The target is a STAS/SEC14 domain-containing protein from Colwelliaceae.

Target sequence: MKFQMSFGVINLLSDHLAEVIIDEGVVMSLEMCEEYDEFLLNMFDRPFGLLINKLNNYSYTFEAKLHIASLEFLKVMAVVHYNSEAQAQTQSVLDQRRQDNWHLKQFCGLQLGREQALQWLETEMSNIHDQNQSANSLDYG

Starting minibinder sequence: MSKVEEAVYRLLRLYQRQHPEMSDEEFERRFRDLSRRAERIYDRVMRETGDEREALTEVYDFLYAELGMYPQP

Every structure and every effect on binding described here is computed, not measured.

Trial 1 applies Q18N/R53W/P71I to the starting design. The binder's Gln18, in helix 1, rests against target Leu41 and Leu71 and hydrogen-bonds to the backbone of Glu72. Its Arg53, in helix 3, lies against target Phe62, and its loop residue Pro71 grazes target Ala69 and Trp102. Put simply, Q18N/R53W/P71I is predicted to make this binder stick far less tightly, and the starting design stays. No reliable bound arrangement emerges. Asparagine may be too short to reach the target backbone, but any of the three mutations could be responsible.

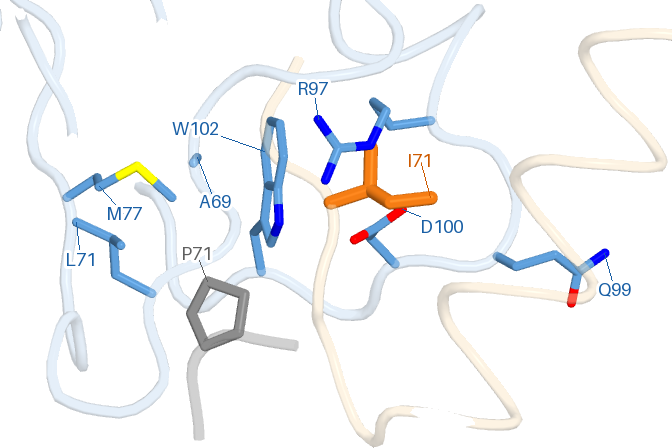
P71I, overlaid on the earlier pose near target Ala69 and Trp102, with the old side chain gray, the new one orange and target residues blue. Here and below, any dashes link polar atoms that lie close in one sampled model; the text follows the consensus of the predictions, so the two can differ.

Trial 2, Y60M, replaces a helix 3 tyrosine that sits against target Leu66. The affinity prediction is a steep decline from the starting design, so the mutation is dropped. Again the binder cannot be placed with confidence, which suggests that flexible methionine is a poor substitute for the broad, rigid ring.

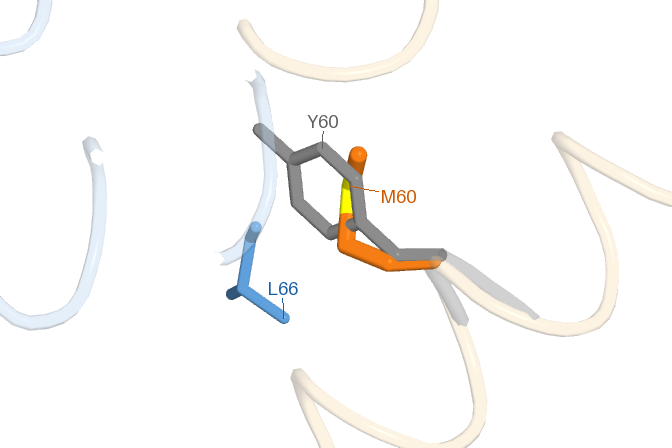
Y60M, overlaid on the earlier pose beside target Leu66.

Trial 3 alters helix 3 with L56I/T57I/Y64R. Binder Leu56 contacts target Phe62, Thr57 only brushes target Phe62 and Leu66, and Tyr64 hydrogen-bonds to the target backbone at Leu66 and His67. With these mutations applied, predicted binding is enhanced, and this becomes the best design so far. Ile56 stays on Phe62, while Ile57 settles against target Phe62, Leu66 and Gln96. Arg64 keeps the Leu66 backbone bond and forms a salt bridge with target Asp100, though it lies against the target's like-charged Arg97. Binder Leu14 and Met69 also gain contact with target Ser70. Fuller hydrophobic packing and the new charge pair may both contribute.

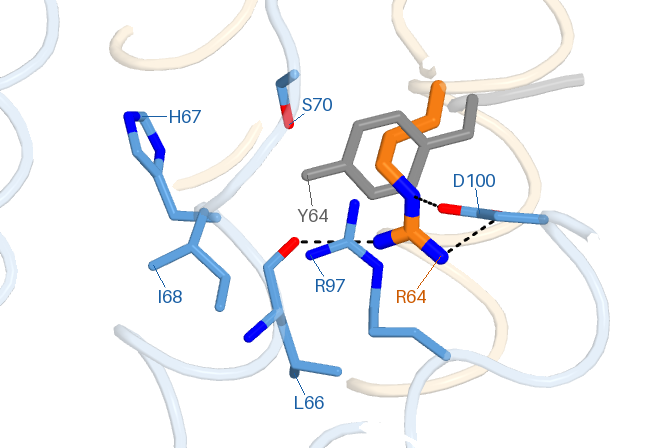
Y64R among target Leu66, His67, Arg97 and Asp100.

Trial 4 tests R17K/H19W/Q72I. In helix 1, binder Arg17 forms a salt bridge with target Glu38, leans on Leu41 and hydrogen-bonds to Asn42. In the binder's loops, His19 hydrogen-bonds to target Glu72, and Gln72 skims target Leu74 and Lys75. Computed affinity after R17K/H19W/Q72I is greatly reduced, and none of the three is kept. Lys17 preserves the salt bridge but loses Leu41 and Asn42, Trp19 gives up the hydrogen bond, and Ile72 remains peripheral. The losses at positions 17 and 19 are plausible causes, though they cannot be separated here.

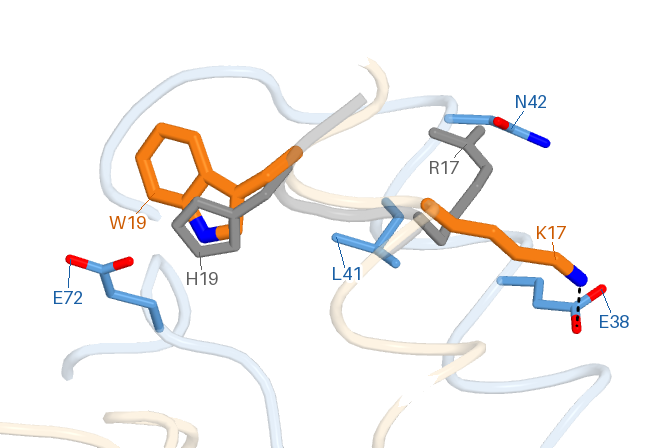
R17K and H19W with target Glu38, Leu41, Asn42 and Glu72.

Trial 5, R17Y, changes only the arginine that touches target Glu38, Leu41 and Asn42. With R17Y, modelled binding holds about steady, and the best design so far keeps Arg17. The tyrosine lies against Glu38 and Leu41 and hydrogen-bonds to Asn42. The salt bridge therefore seems dispensable when packing and hydrogen bonding survive.

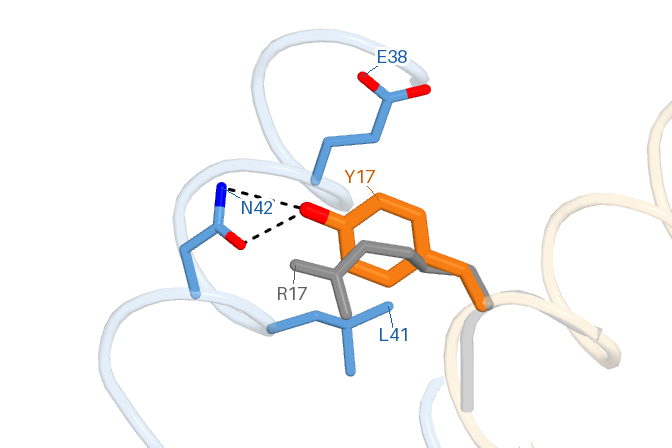
R17Y beside target Glu38, Leu41 and Asn42.

Trial 6, P73Y, replaces the binder's C-terminal proline, which has no lasting contact with the target. Compared with the best design so far, P73Y produces roughly equivalent predicted binding and is not adopted. Tyr73 hydrogen-bonds to target His103 and touches both it and Ile128. Chain ends tend to be mobile, so the cost of holding this one still may offset the added contacts.

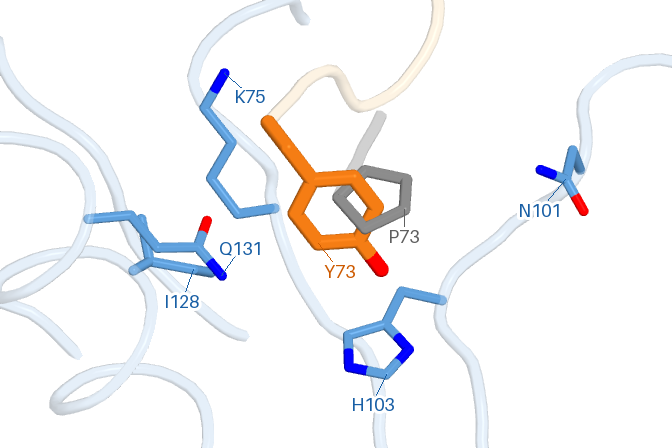
P73Y near target Lys75, His103 and Ile128.

Trial 7 makes L11E in helix 1, where the leucine only grazes target His67 and Ser70. Put simply, L11E is expected to make the binder stick more tightly, and it is carried forward. Glu11 rests against His67 and hydrogen-bonds to it. Binder Arg10 now reaches that histidine too, and binder Tyr60 gains packing and a hydrogen bond with target Glu63, although helix 1 loses some packing against target Leu71 and Glu38. A hydrogen-bond acceptor probably suits the polar histidine ring better than a loosely placed hydrocarbon does.

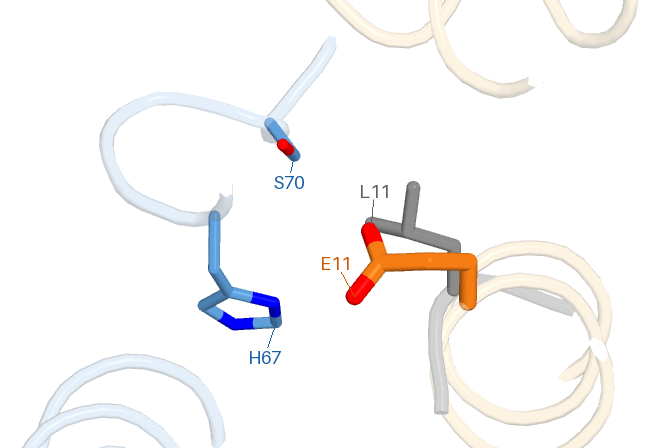
L11E with target His67 and Ser70.

Trial 8 combines Y15V/Q18F/L67M. The binder's Tyr15, in helix 1, and Leu67, in helix 3, lightly touch target Glu72. Its Gln18 sits against target Leu41 and Leu71 and now hydrogen-bonds to the backbone at both Ser70 and Glu72. The affinity prediction is a large decline from the best design so far, and the set is discarded. Val15 and Met67 make no lasting contact, while Phe18 lies against target Glu38, Leu41 and Asn42 without the backbone bonds. Binder Arg17 loses its hold on Leu41 and Asn42, so the ring may also be displacing a neighbor, though the other mutations could share the blame.

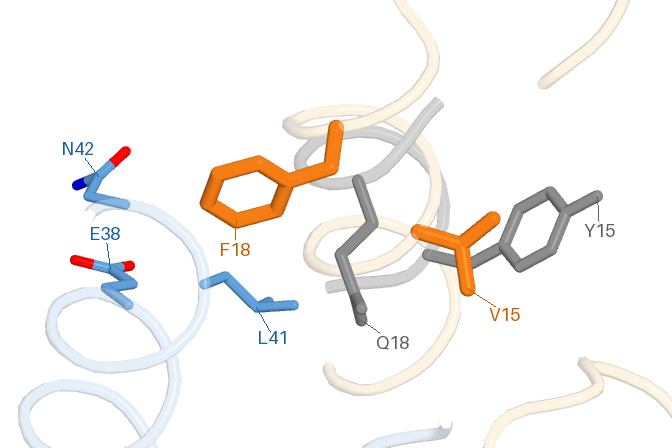
Q18F and Y15V with target Glu38, Leu41 and Asn42, the old binder overlaid on the new pose.

Trial 9, M69V, changes a residue in the binder's C-terminal loop that rests on target Ser70. With M69V applied, predicted binding is reduced, so methionine stays. Valine still touches Ser70, while elsewhere binder Tyr60 lets go of target Glu63 and binder Leu14 regains target Leu71. A short, branched side chain may seat the loop differently, but the local contacts do not explain the decline.

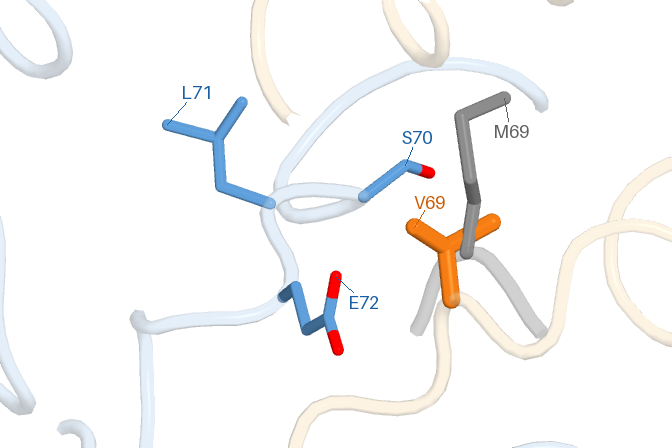
M69V beside target Ser70, Leu71 and Glu72.

Trial 10 makes Y9R at a helix 1 position with no persistent target contact. Computed affinity after Y9R is improved, and the mutation joins the best design so far. Arg9 does not engage the target either, and the only contact change is that binder Pro71 leaves target Ala69. The contacts offer no explanation, although longer-range attraction to the target's acidic residues is a possibility.

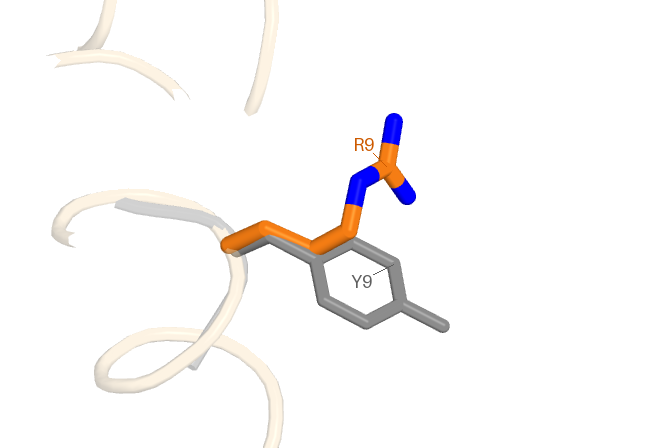
Y9R, with no target residue close enough to be drawn.

Trial 11, H19Y, replaces the loop histidine that hydrogen-bonds to target Glu72. With H19Y, modelled binding weakens, and His19 is retained. Tyrosine also hydrogen-bonds to Glu72 and adds packing there, but binder Glu11 loses its packing against target His67, and the backbone of binder Gln72 loses a hydrogen bond to target Lys75. The larger ring may fit only by disturbing other parts of the interface.

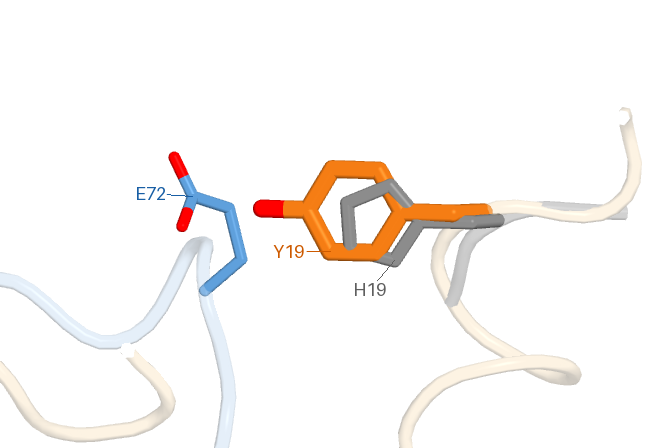
H19Y next to target Glu72.

Trial 12 tests Q18F alone, replacing the glutamine that touches target Leu41 and Leu71 and bonds to the backbone of Ser70 and Glu72. Compared with the best design so far, Q18F produces far looser predicted binding and is rejected. The ring lies against target Leu41, Leu71, Glu72 and Phe73 but cannot supply the amide's hydrogen bonds. Covering polar backbone groups while leaving them unpaired is probably costly. This mutation alone could account for the drop in trial 8.

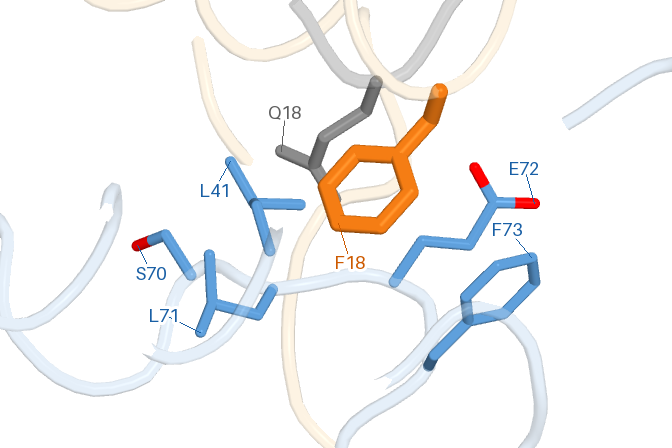
Q18F among target Leu41, Ser70, Leu71, Glu72 and Phe73.

Trial 13 applies R10N/Q18K/R53I. In helix 1, binder Arg10 touches target Leu30 and His67 and forms salt bridges with Glu34 and Glu63. Binder Gln18 holds the target backbone at Ser70 and Glu72, and binder Arg53 lies on target Phe62. Put simply, R10N/Q18K/R53I is predicted to make the binder stick far less tightly, and it is set aside. There is no dependable model of the complex to inspect. Lysine cannot both donate and accept hydrogen bonds as glutamine does, which may matter, but its effect is not isolated.

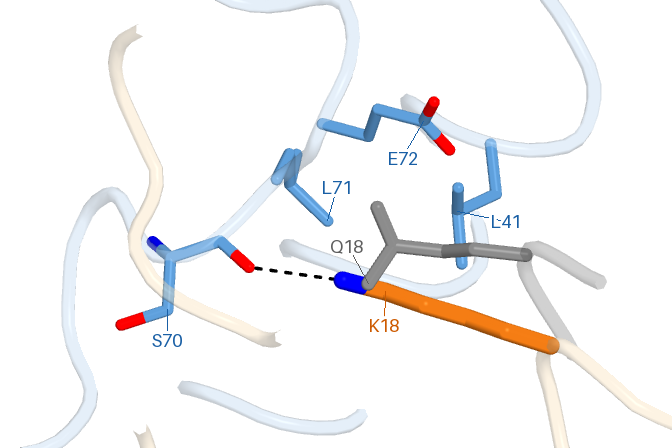
Q18K with target Leu41, Ser70, Leu71 and Glu72.

Trial 14, P71M, replaces a loop proline that now rests against target Leu74 and Trp102. The affinity prediction shows no real departure from the best design so far, so proline remains. Methionine keeps both partners and also reaches target Lys75, Val76, Met77 and His103, while binder Leu14 loses target Ser70. The wider contact may merely compensate for giving up proline's rigidity.

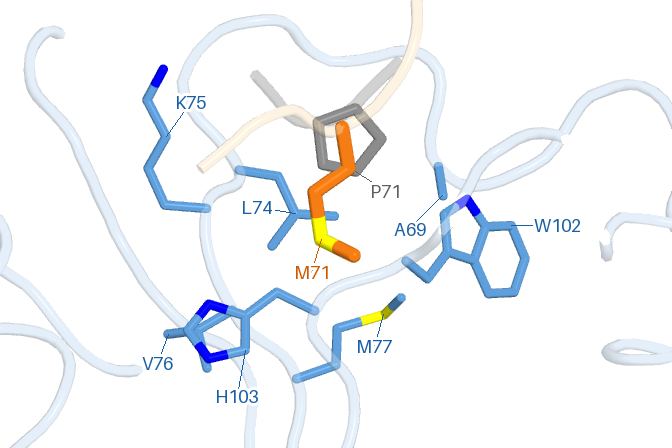
P71M near target Leu74, Lys75, Val76, Met77, Trp102 and His103.

Trial 15 combines Q18L/I56Y/Q72R. Binder Gln18 contacts target Leu41, Leu71 and the nearby backbone, binder Ile56 sits on target Phe62, and the backbone of binder Gln72 bonds to target Lys75. With these mutations applied, expected binding is sharply reduced, and none is carried forward. Leu18 retains only Leu41, Tyr56 still meets Phe62, and Arg72 loses the Lys75 bond. The missing amide at position 18 is a likely contributor, given trial 12, although the other two mutations may add to the loss.

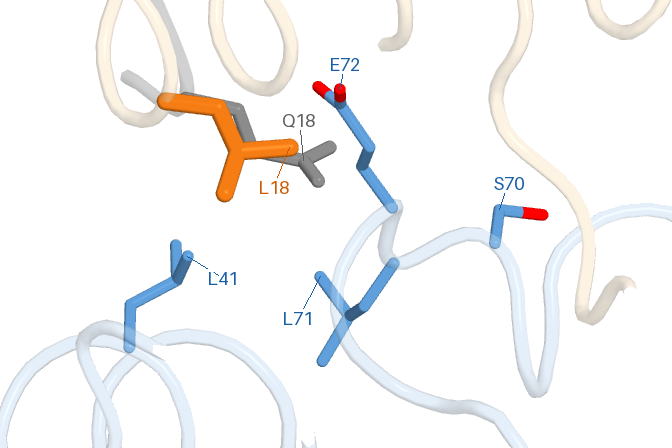
Q18L with target Leu41, Ser70, Leu71 and Glu72.

Trial 16, R10L, changes the arginine that lies against target Leu30 and His67 and pairs with Glu34 and Glu63. Computed affinity after R10L is essentially unchanged, and Arg10 stays. Leucine touches Leu30, Glu34 and His67 without either salt bridge, suggesting that nonpolar bulk is enough here. Binder Tyr60 also loses target Glu63, so that contact alone is unlikely to explain the decline in trial 9.

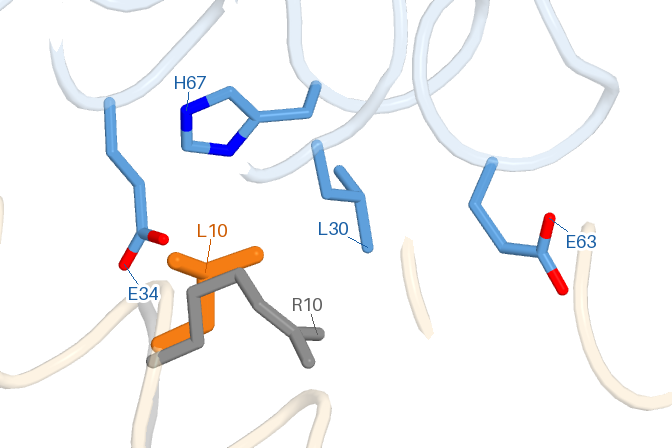
R10L among target Leu30, Glu34, Glu63 and His67.

Trial 17 makes R64K in helix 3, where the arginine bonds to the backbone of target Leu66, lies against Arg97 and forms a salt bridge with Asp100. With R64K, predicted binding weakens, and arginine is kept. Lysine loses all of these interactions yet remains near the positive charge of Arg97, and the binder's contacts with target Glu63 lapse as well. The site appears to need the reach and multiple hydrogen-bond donors of arginine's guanidinium group, beyond its charge alone.

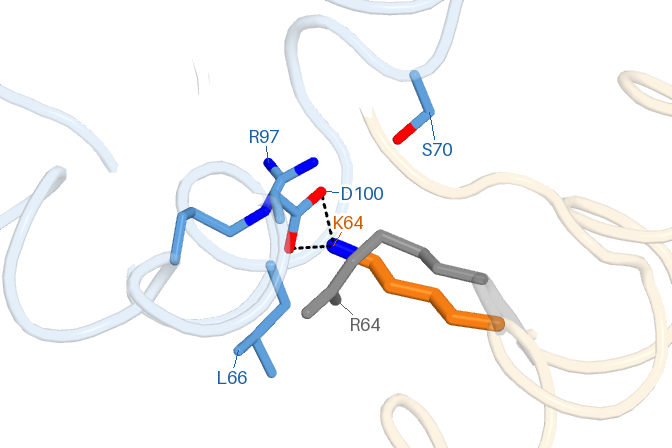
R64K with target Leu66, Ser70, Arg97 and Asp100.

The best design overall is the one from trial 10, carrying Y9R/L11E/L56I/T57I/Y64R. It is predicted to bind far better than the starting design, and its interface is modelled with confidence.

Final sequence: MSKVEEAVRRELRLYQRQHPEMSDEEFERRFRDLSRRAERIYDRVMRETGDEREAIIEVYDFLRAELGMYPQP

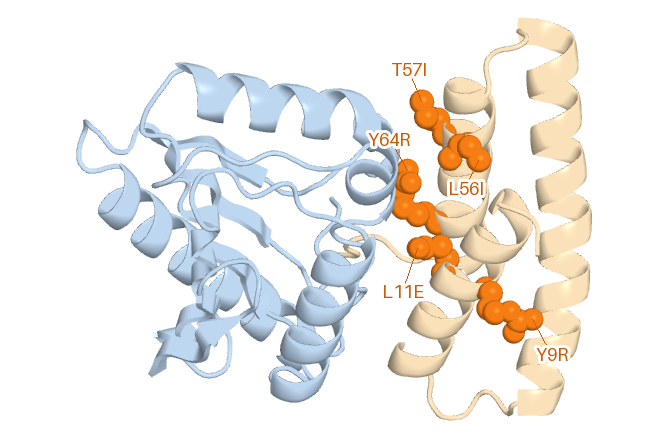
The whole final complex, with the target pale blue, the binder pale orange and the side chains that differ from the start as orange spheres.

Against this target, the predictions favor a binder that combines hydrophobic packing with well-placed hydrogen bonds from helices 1 and 3. In helix 1, the clearest preference is glutamine at position 18, which lies on target Leu41 and Leu71 while pairing with the backbone of Ser70 and Glu72. Every variant lacking it fares far worse, although only phenylalanine is tested alone. Glutamate is favored at binder position 11, facing target His67, and histidine at 19, facing target Glu72. Position 10 accepts arginine or leucine, and 17 accepts arginine or tyrosine, apparently because both preserve the packing and, at 17, the bond to target Asn42. Arginine at 9 helps without any steady contact.

In helix 3, the predictions favor covering target Phe62 and Leu66 with binder Arg53, Ile56, Ile57 and Tyr60, and placing arginine at 64 to link the backbone of target Leu66 with Asp100. The isoleucines are supported only as part of a group, whereas Tyr60, Arg64 and the loop's Met69 each outperform a single substitution. The changes to avoid are trading the amide at 18 for hydrophobic bulk, enlarging the ring at 19, and putting methionine at 60, lysine at 64 or valine at 69. Extra contacts from the binder's tail, at 71 or 73, bring no predicted gain.